# Designing a minibinder for a PadR-domain protein

The target is the transcription regulator PadR N-terminal domain-containing protein from Candidatus Bathyarchaeota archaeon.

Target sequence: MGEGYNNVYSLPPTTSHPENSGVKNKLFHSIPFNWFEFMEAGRTLIHFTLRSLNRIIILSLLSRASLSGYRVTKEMRRITGRKYNVGVIYPILYQLEGDGLILGEWVEQGRRRIKKYSITEKGRRLLQEVREFFKGPIREILLDLLGNESSE

Starting binder: MDEFRRKFAELSPEGQEELIAKLIRIMPFDPEQREAIRAFLSDESPGQEARLYERLAPEQIEDFRMFLEDYFQ

The two are predicted to dock like this:
Amino acid sequence: MGEGYNNVYSLPPTTSHPENSGVKNKLFHSIPFNWFEFMEAGRTLIHFTLRSLNRIIILSLLSRASLSGYRVTKEMRRITGRKYNVGVIYPILYQLEGDGLILGEWVEQGRRRIKKYSITEKGRRLLQEVREFFKGPIREILLDLLGNESSE
Amino acid sequence: MDEFRRKFAELSPEGQEELIAKLIRIMPFDPEQREAIRAFLSDESPGQEARLYERLAPEQIEDFRMFLEDYFQ
């Protein structure tokens, strides 16, 4: 039950428009800066950035190894520092599988079975297109965001 | 797990079926595993927990626990 339309972002109900954000001490003629709205906007931006990257990160993980949904969840938590639960990760796996980007296979171990996922050739081609996109002009902006760590 | 079995028992019959349906829709289980999960949640006899651990891989047990934690939050 994926919601492809769920990318529509609803604005917070606290203001009719964000132009009036901020809190200023004692200067009643200044445009107020709302610190809570600023901090909330920052958390929202990070949240949607990670949501946009989840599919790419999961594809990259599965290009390196065949993993169960449990392992994908653990790796996503480790990489992003964010809490993920089964209600977030497994629907993404189903979407990727439905798109033919990954393949789920039941693996037997004794009397038990667990489903593991691996990337398909279609998935690898998509990752290559993503790689080429990030190697293009956007690369310099991303390196600026990271500072001068290891630019070549 | 005892806390979650109690919370499950407090659900209406319709709520119990809704939880199980959501769990099965979200996480991949084979039919034998589904039966073990249903028996574990619905029957508090001592053998049902042992049967659950016998049928589900450790990673599935952890995912099942995570689902229950999220569902009852």

Every structure and outcome here is a computer prediction, not a laboratory measurement.

## Near the target's Arg111, Arg112 and Arg113

Does the binder hold the target more tightly with glutamate 32 to lysine and glutamine 33 to methionine? Seemingly not; its predicted grip is far looser than that of the reference, the best design so far, and no reliable complex emerges. Binder Glu32 has no stable contact here, but Gln33 hydrogen-bonds to the backbone of target Arg113. Methionine cannot readily replace that bond, and lysine may be repelled by the target's arginines.

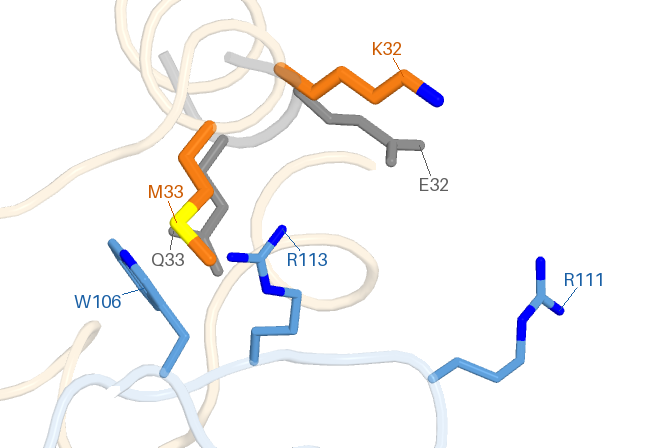
Glutamine 33 to methionine and glutamate 32 to lysine near target Trp106, Arg111 and Arg113, with old side chains gray, new ones orange and target residues blue. Dashes in these pictures mark polar contacts in a single prediction; the description keeps to bonds found in a majority of the models.

True or false: with arginine 25 to tyrosine and leucine 56 to aspartate, the binder falls short of the reference. True; predicted binding is far weaker, with no dependable placement on the target. The original residues only graze target Tyr94 and Arg112, respectively, so their contacts do not explain the loss.

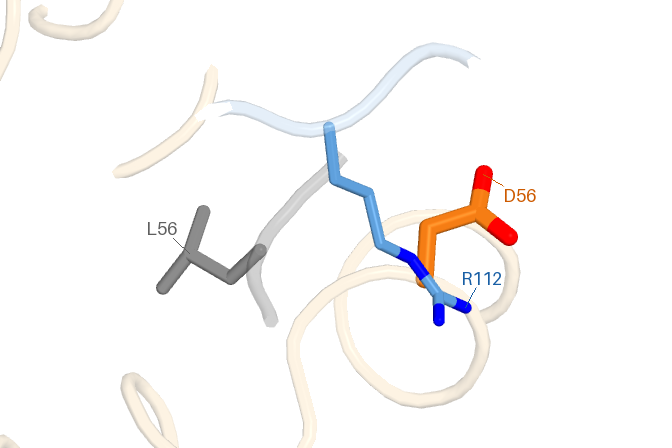
Leucine 56 to aspartate beside target Arg112, with the mutant laid onto the earlier design's pose.

Is the mutant with glutamate 32 to asparagine and leucine 56 to methionine worse at binding? Yes, it is predicted to be far worse, and its position is uncertain. Neither original residue makes much contact. The negative charge on the binder's helix 3 may matter, or leucine may shape the loop after helix 4.

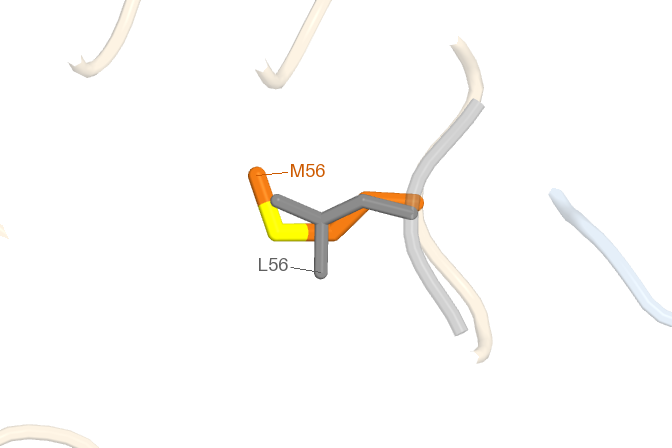
Leucine 56 to methionine, with no target residue close enough to draw.

Do alanine 39 to serine and arginine 55 to phenylalanine sacrifice binding strength? No, predicted strength is roughly preserved, and the reference stays. Binder position 39 has no lasting contact either way. Phenylalanine removes a positive charge near target Arg111 but only brushes Arg111 and Arg112. Meanwhile, binder Glu59 trades its salt bridge with target Arg71 for packing, which may offset any relief.

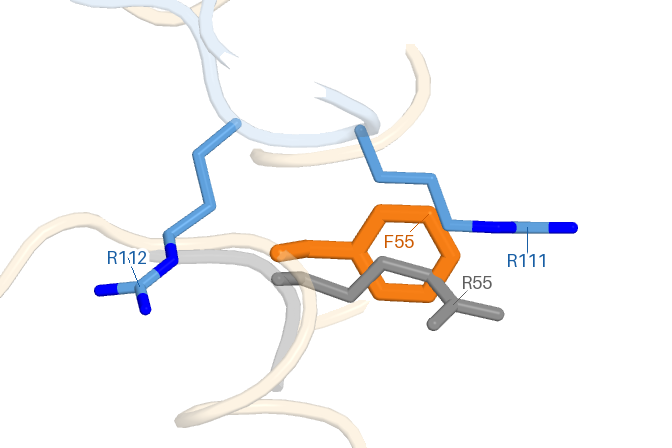
Arginine 55 to phenylalanine beside target Arg111 and Arg112.

Glutamine 33 to glutamate with tyrosine 53 to glutamate: keep or toss? Toss; predicted binding worsens greatly, leaving no credible complex. Glutamate lacks the amide hydrogens that binder Gln33 could donate to the target's Arg113 backbone. Binder Tyr53 bonds to target Arg112 through the backbone, so its ring may instead help hold helix 4 in place.

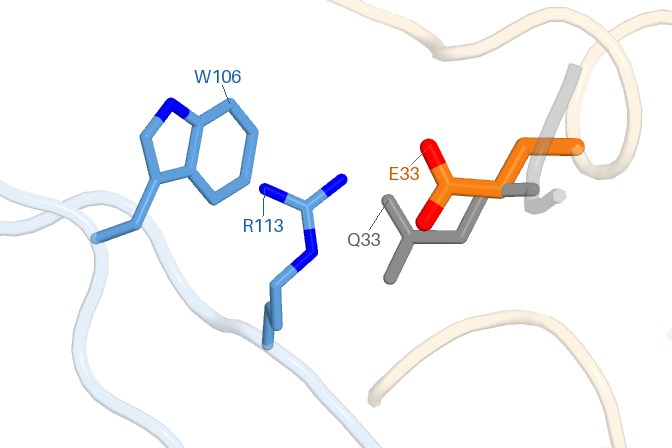
Glutamine 33 to glutamate near target Trp106 and Arg113.

## Around the target's Tyr70 and Arg71

Suppose we introduce arginine 55 to leucine and glutamate 59 to aspartate. What happens to binding? It is predicted to increase, and this mutant becomes the reference. Leucine removes the like charge near target Arg111. On helix 5, Asp59 keeps glutamate's hydrogen bond to target Ser68, packing on Tyr70 and Ile114, and salt bridge with Arg71, and now packs against Arg71 too. Binder Ala57 gains contact with target Ile114, and binder Met66 with target Tyr70. The shorter acid may allow a closer fit, though neither edit is tested alone.

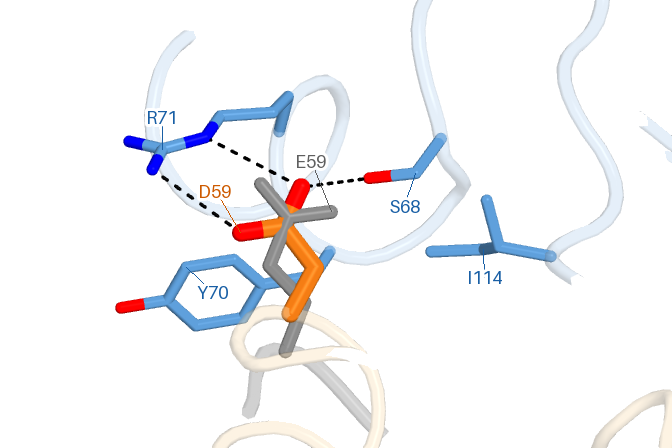
Glutamate 59 to aspartate among target Ser68, Tyr70, Arg71 and Ile114.

Does the binder hold on more tightly with leucine 55 to tyrosine and aspartate 59 to glutamate? Seemingly not; its modelled grip loosens. Tyr55 only skims target Arg112, Glu59 loses both the salt bridge and the packing with target Arg71, and the new contacts of binder Ala57 and Met66 vanish. This supports the shorter acid, although tyrosine may share the blame.

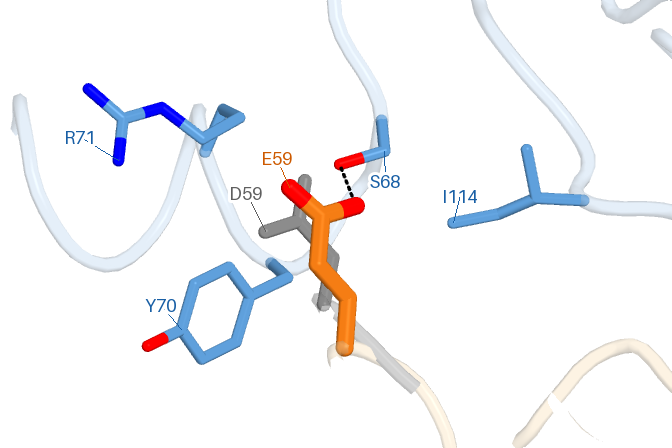
Aspartate 59 to glutamate among target Ser68, Tyr70, Arg71 and Ile114.

True or false: with aspartate 59 to asparagine and phenylalanine 67 to tryptophan, the binder falls short of the reference. True; it is predicted to bind far less well and finds no convincing placement. Asparagine has aspartate's size but lacks the charge to pair with target Arg71. Tryptophan may also be too bulky where binder Phe67 rests on target Val86.

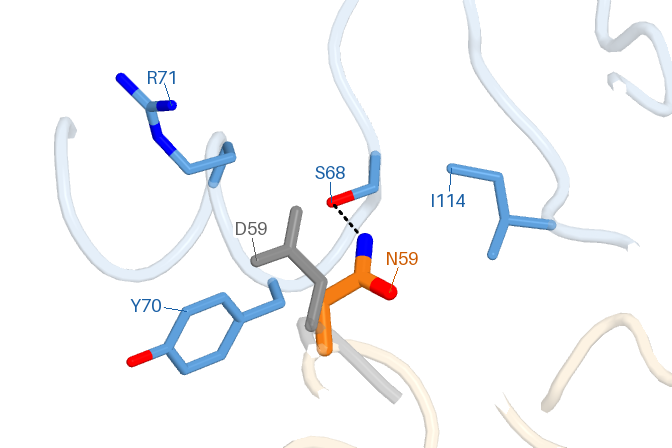
Aspartate 59 to asparagine near target Ser68, Tyr70, Arg71 and Ile114.

## The target's Tyr90 patch and the surrounding surface

Is the mutant with isoleucine 26 to leucine and aspartate 43 to glutamate worse at binding? No, it is predicted to be better and becomes the reference. On helix 2, Leu26 retains the packing on target Val86, Gly87 and Tyr90 and the backbone hydrogen bond to Tyr94, while also reaching Pro91. Binder Met66 gains contact with target Val86. Loop position 43 makes no stable contact, so leucine's different branching is the likelier, though unproven, cause.

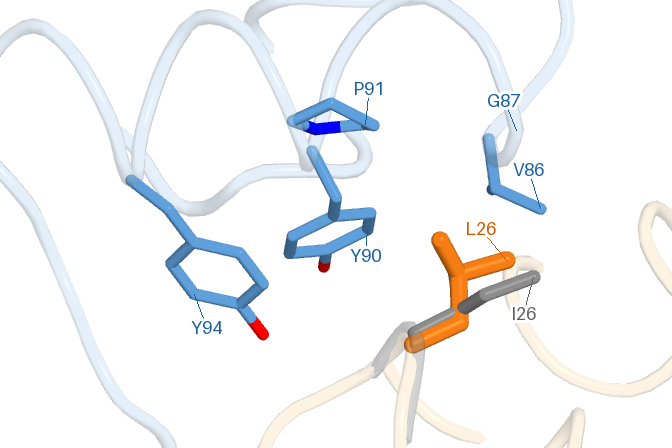
Isoleucine 26 to leucine beside target Val86, Gly87, Tyr90, Pro91 and Tyr94.

Do glutamate 54 to isoleucine and leucine 56 to methionine sacrifice binding strength? Yes, predicted strength falls sharply. In this reference, binder Glu54 forms a salt bridge with target Arg111; isoleucine loses it, keeping only the backbone bond to Arg112. Met56, like leucine, hardly meets target Arg112, and binder Met66 slips off target Arg77 and Asn85. The lost charge is a plausible cause, but Met56 also appeared in an earlier setback.

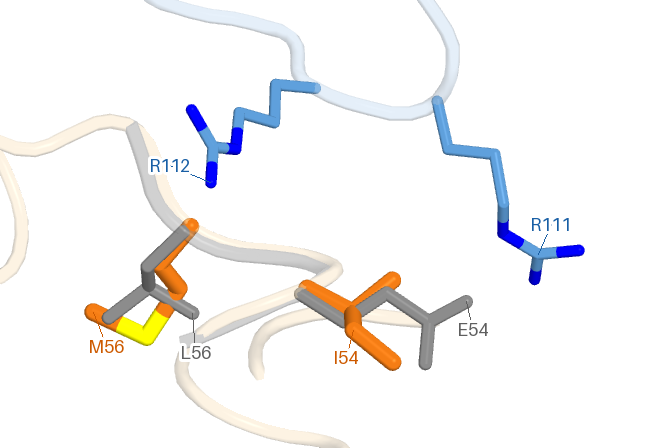
Glutamate 54 to isoleucine and leucine 56 to methionine near target Arg111 and Arg112.

Glutamate 62 to asparagine with aspartate 63 to threonine: keep or toss? Toss; computed binding is far worse. Asn62 still lies against target Tyr70. Thr63 keeps aspartate's packing on target Val86 and Tyr90 but loses Tyr70 and the hydrogen bond to Tyr90. Binder Met66 also leaves target Asn85, and binder Phe67 leaves target Val86. Aspartate probably anchors helix 5 by accepting a bond from the tyrosine hydroxyl.

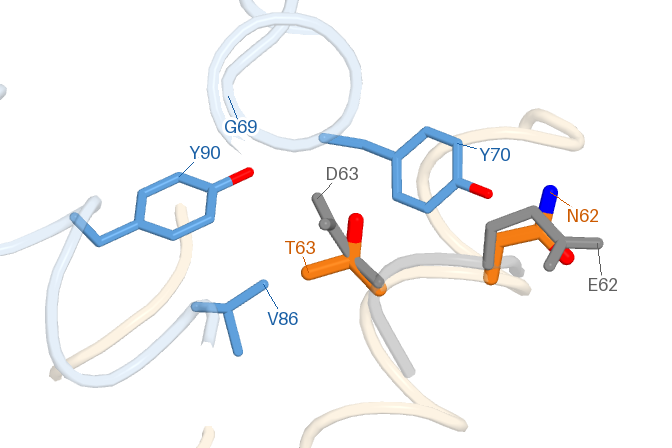
Aspartate 63 to threonine and glutamate 62 to asparagine near target Gly69, Tyr70, Val86 and Tyr90.

Suppose we introduce proline 28 to valine and glutamate 62 to proline. What happens to binding? It is predicted to decrease steeply, with no trustworthy complex. Binder Pro28 nestles against target Tyr90, Trp106 and Lys115, and valine may not reproduce the fit of its rigid ring. Proline at 62 could also distort helix 5 where it meets target Tyr70.

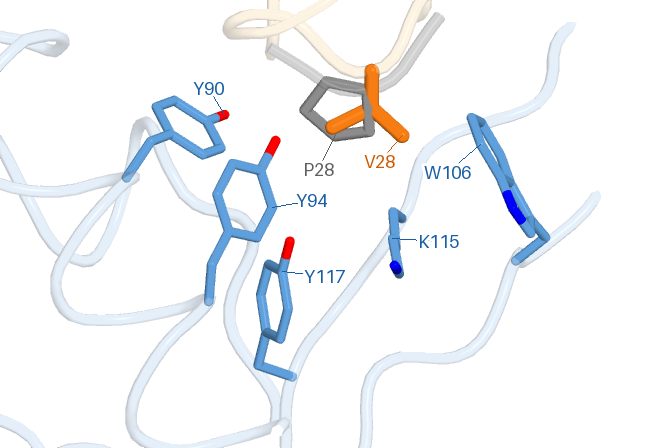
Proline 28 to valine near target Tyr90, Tyr94, Trp106, Lys115 and Tyr117, with the mutant laid onto the earlier design's pose.

## The binder's loops and flanking helices

Does the binder hold on more tightly with alanine 57 to leucine and aspartate 70 to histidine? Seemingly not; its predicted grip loosens. Leu57 adds target Gln109 and Arg112 to alanine's contact with Ile114. However, His70 only packs against target Asn85, losing aspartate's hydrogen bond, and binder Asp63 loses contact with target Val86. The extra packing apparently fails to compensate.

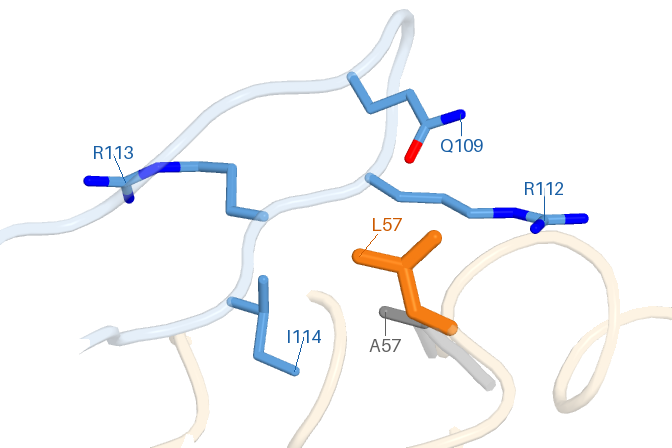
Alanine 57 to leucine near target Gln109, Arg112, Arg113 and Ile114.

True or false: with glutamate 32 to methionine and glutamate 62 to arginine, the binder falls short of the reference. True; modelled binding is far weaker. Binder Glu32 forms a salt bridge with target Arg111 in this reference, whereas methionine makes no lasting contact. Arg62 still packs on target Tyr70 but brings a positive charge near target Arg71. Both edits probably worsen the charge match.

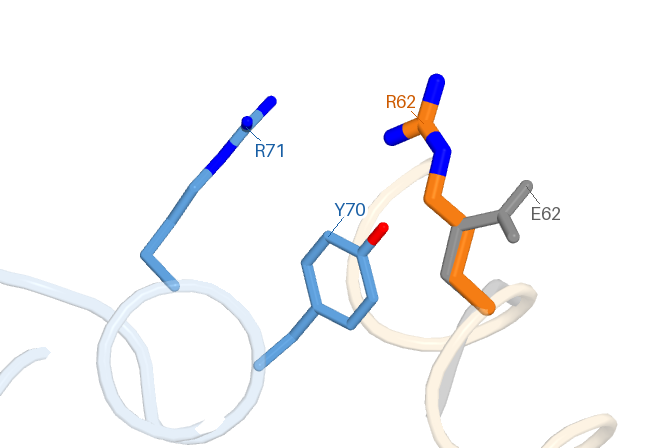
Glutamate 62 to arginine beside target Tyr70 and Arg71.

Is the mutant with leucine 23 to alanine and serine 42 to threonine worse at binding? No, it is predicted to be better and becomes the reference. Neither position, on the binder's helices 2 and 3, consistently touches the target before or after. The contacts leave the gain unexplained, though a shift in the binder's own packing is possible.

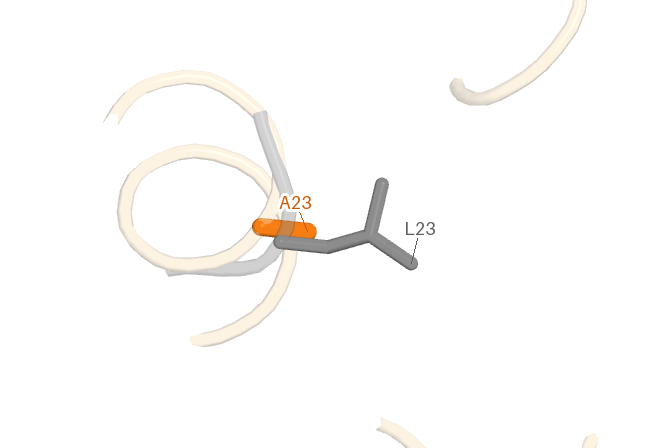
Leucine 23 to alanine, with no target residue close enough to draw.

Do leucine 56 to aspartate and alanine 57 to tyrosine sacrifice binding strength? Yes, predicted strength drops greatly, and the binder cannot be placed reliably. In the reference, binder Leu56 makes a backbone hydrogen bond to target Arg112, while Ala57 fits against target Arg112 and Ile114. Aspartate may reshape this loop, and tyrosine may crowd it.

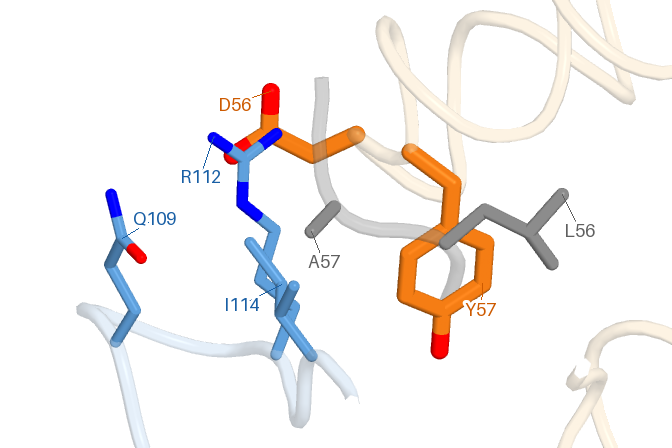
Alanine 57 to tyrosine and leucine 56 to aspartate near target Gln109, Arg112 and Ile114.

Glutamate 43 to aspartate with proline 46 to alanine: keep or toss? Either; predicted binding is about the same, so the reference stays. Neither position has a stable target contact. Binder Glu32 regains its salt bridge with target Arg111, while binder Ala57 loses its packing on target Arg112. Restoring Asp43 at no clear cost points further to Leu26 as the source of the earlier gain.

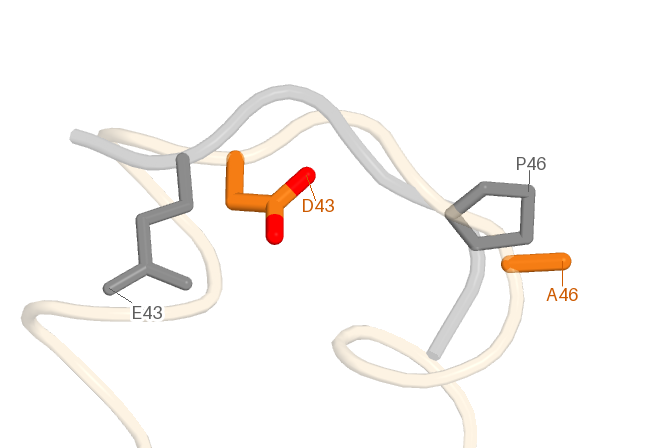
Glutamate 43 to aspartate and proline 46 to alanine, with no target residue close enough to draw.

## What the target wants from a binder

The best design carries leucine 23 to alanine, isoleucine 26 to leucine, serine 42 to threonine, aspartate 43 to glutamate, arginine 55 to leucine and glutamate 59 to aspartate. It is predicted to bind far better than the start, with a confidently modelled interface.

Final binder: MDEFRRKFAELSPEGQEELIAKAIRLMPFDPEQREAIRAFLTEESPGQEARLYELLAPDQIEDFRMFLEDYFQ

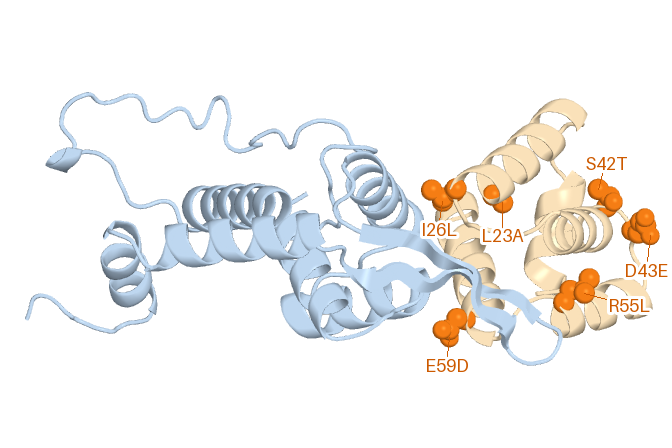
The whole final complex, with the target pale blue, the binder pale orange and side chains that differ from the start as orange spheres.

Because the edits come in pairs, preferences at single positions remain inferences. The predictions favor nonpolar binder residues over the target's helices: Leu26 and Pro28 around target Tyr90, and Met66 and Phe67 at target Val86. They also favor short acids along helix 5, with binder Asp59 meeting target Ser68 and Arg71, Asp63 meeting target Tyr90, and Asp70 meeting target Asn85.

Along the target's Arg111 to Ile114 stretch, the predictions favor keeping the backbone hydrogen bonds involving binder residues 53, 54 and 56, the amides of Gln33 and Gln60, and a small Ala57. Binder Asp30, Glu32 and Glu54 supply negative charge near these arginines.

The predictions argue against adding positive charge near the target's arginines, removing interface acids, putting proline inside helix 5 or enlarging binder positions 57 and 67. They also caution against replacing binder Leu56: its side chain makes little target contact, yet every mutant that changes it is predicted to bind far worse.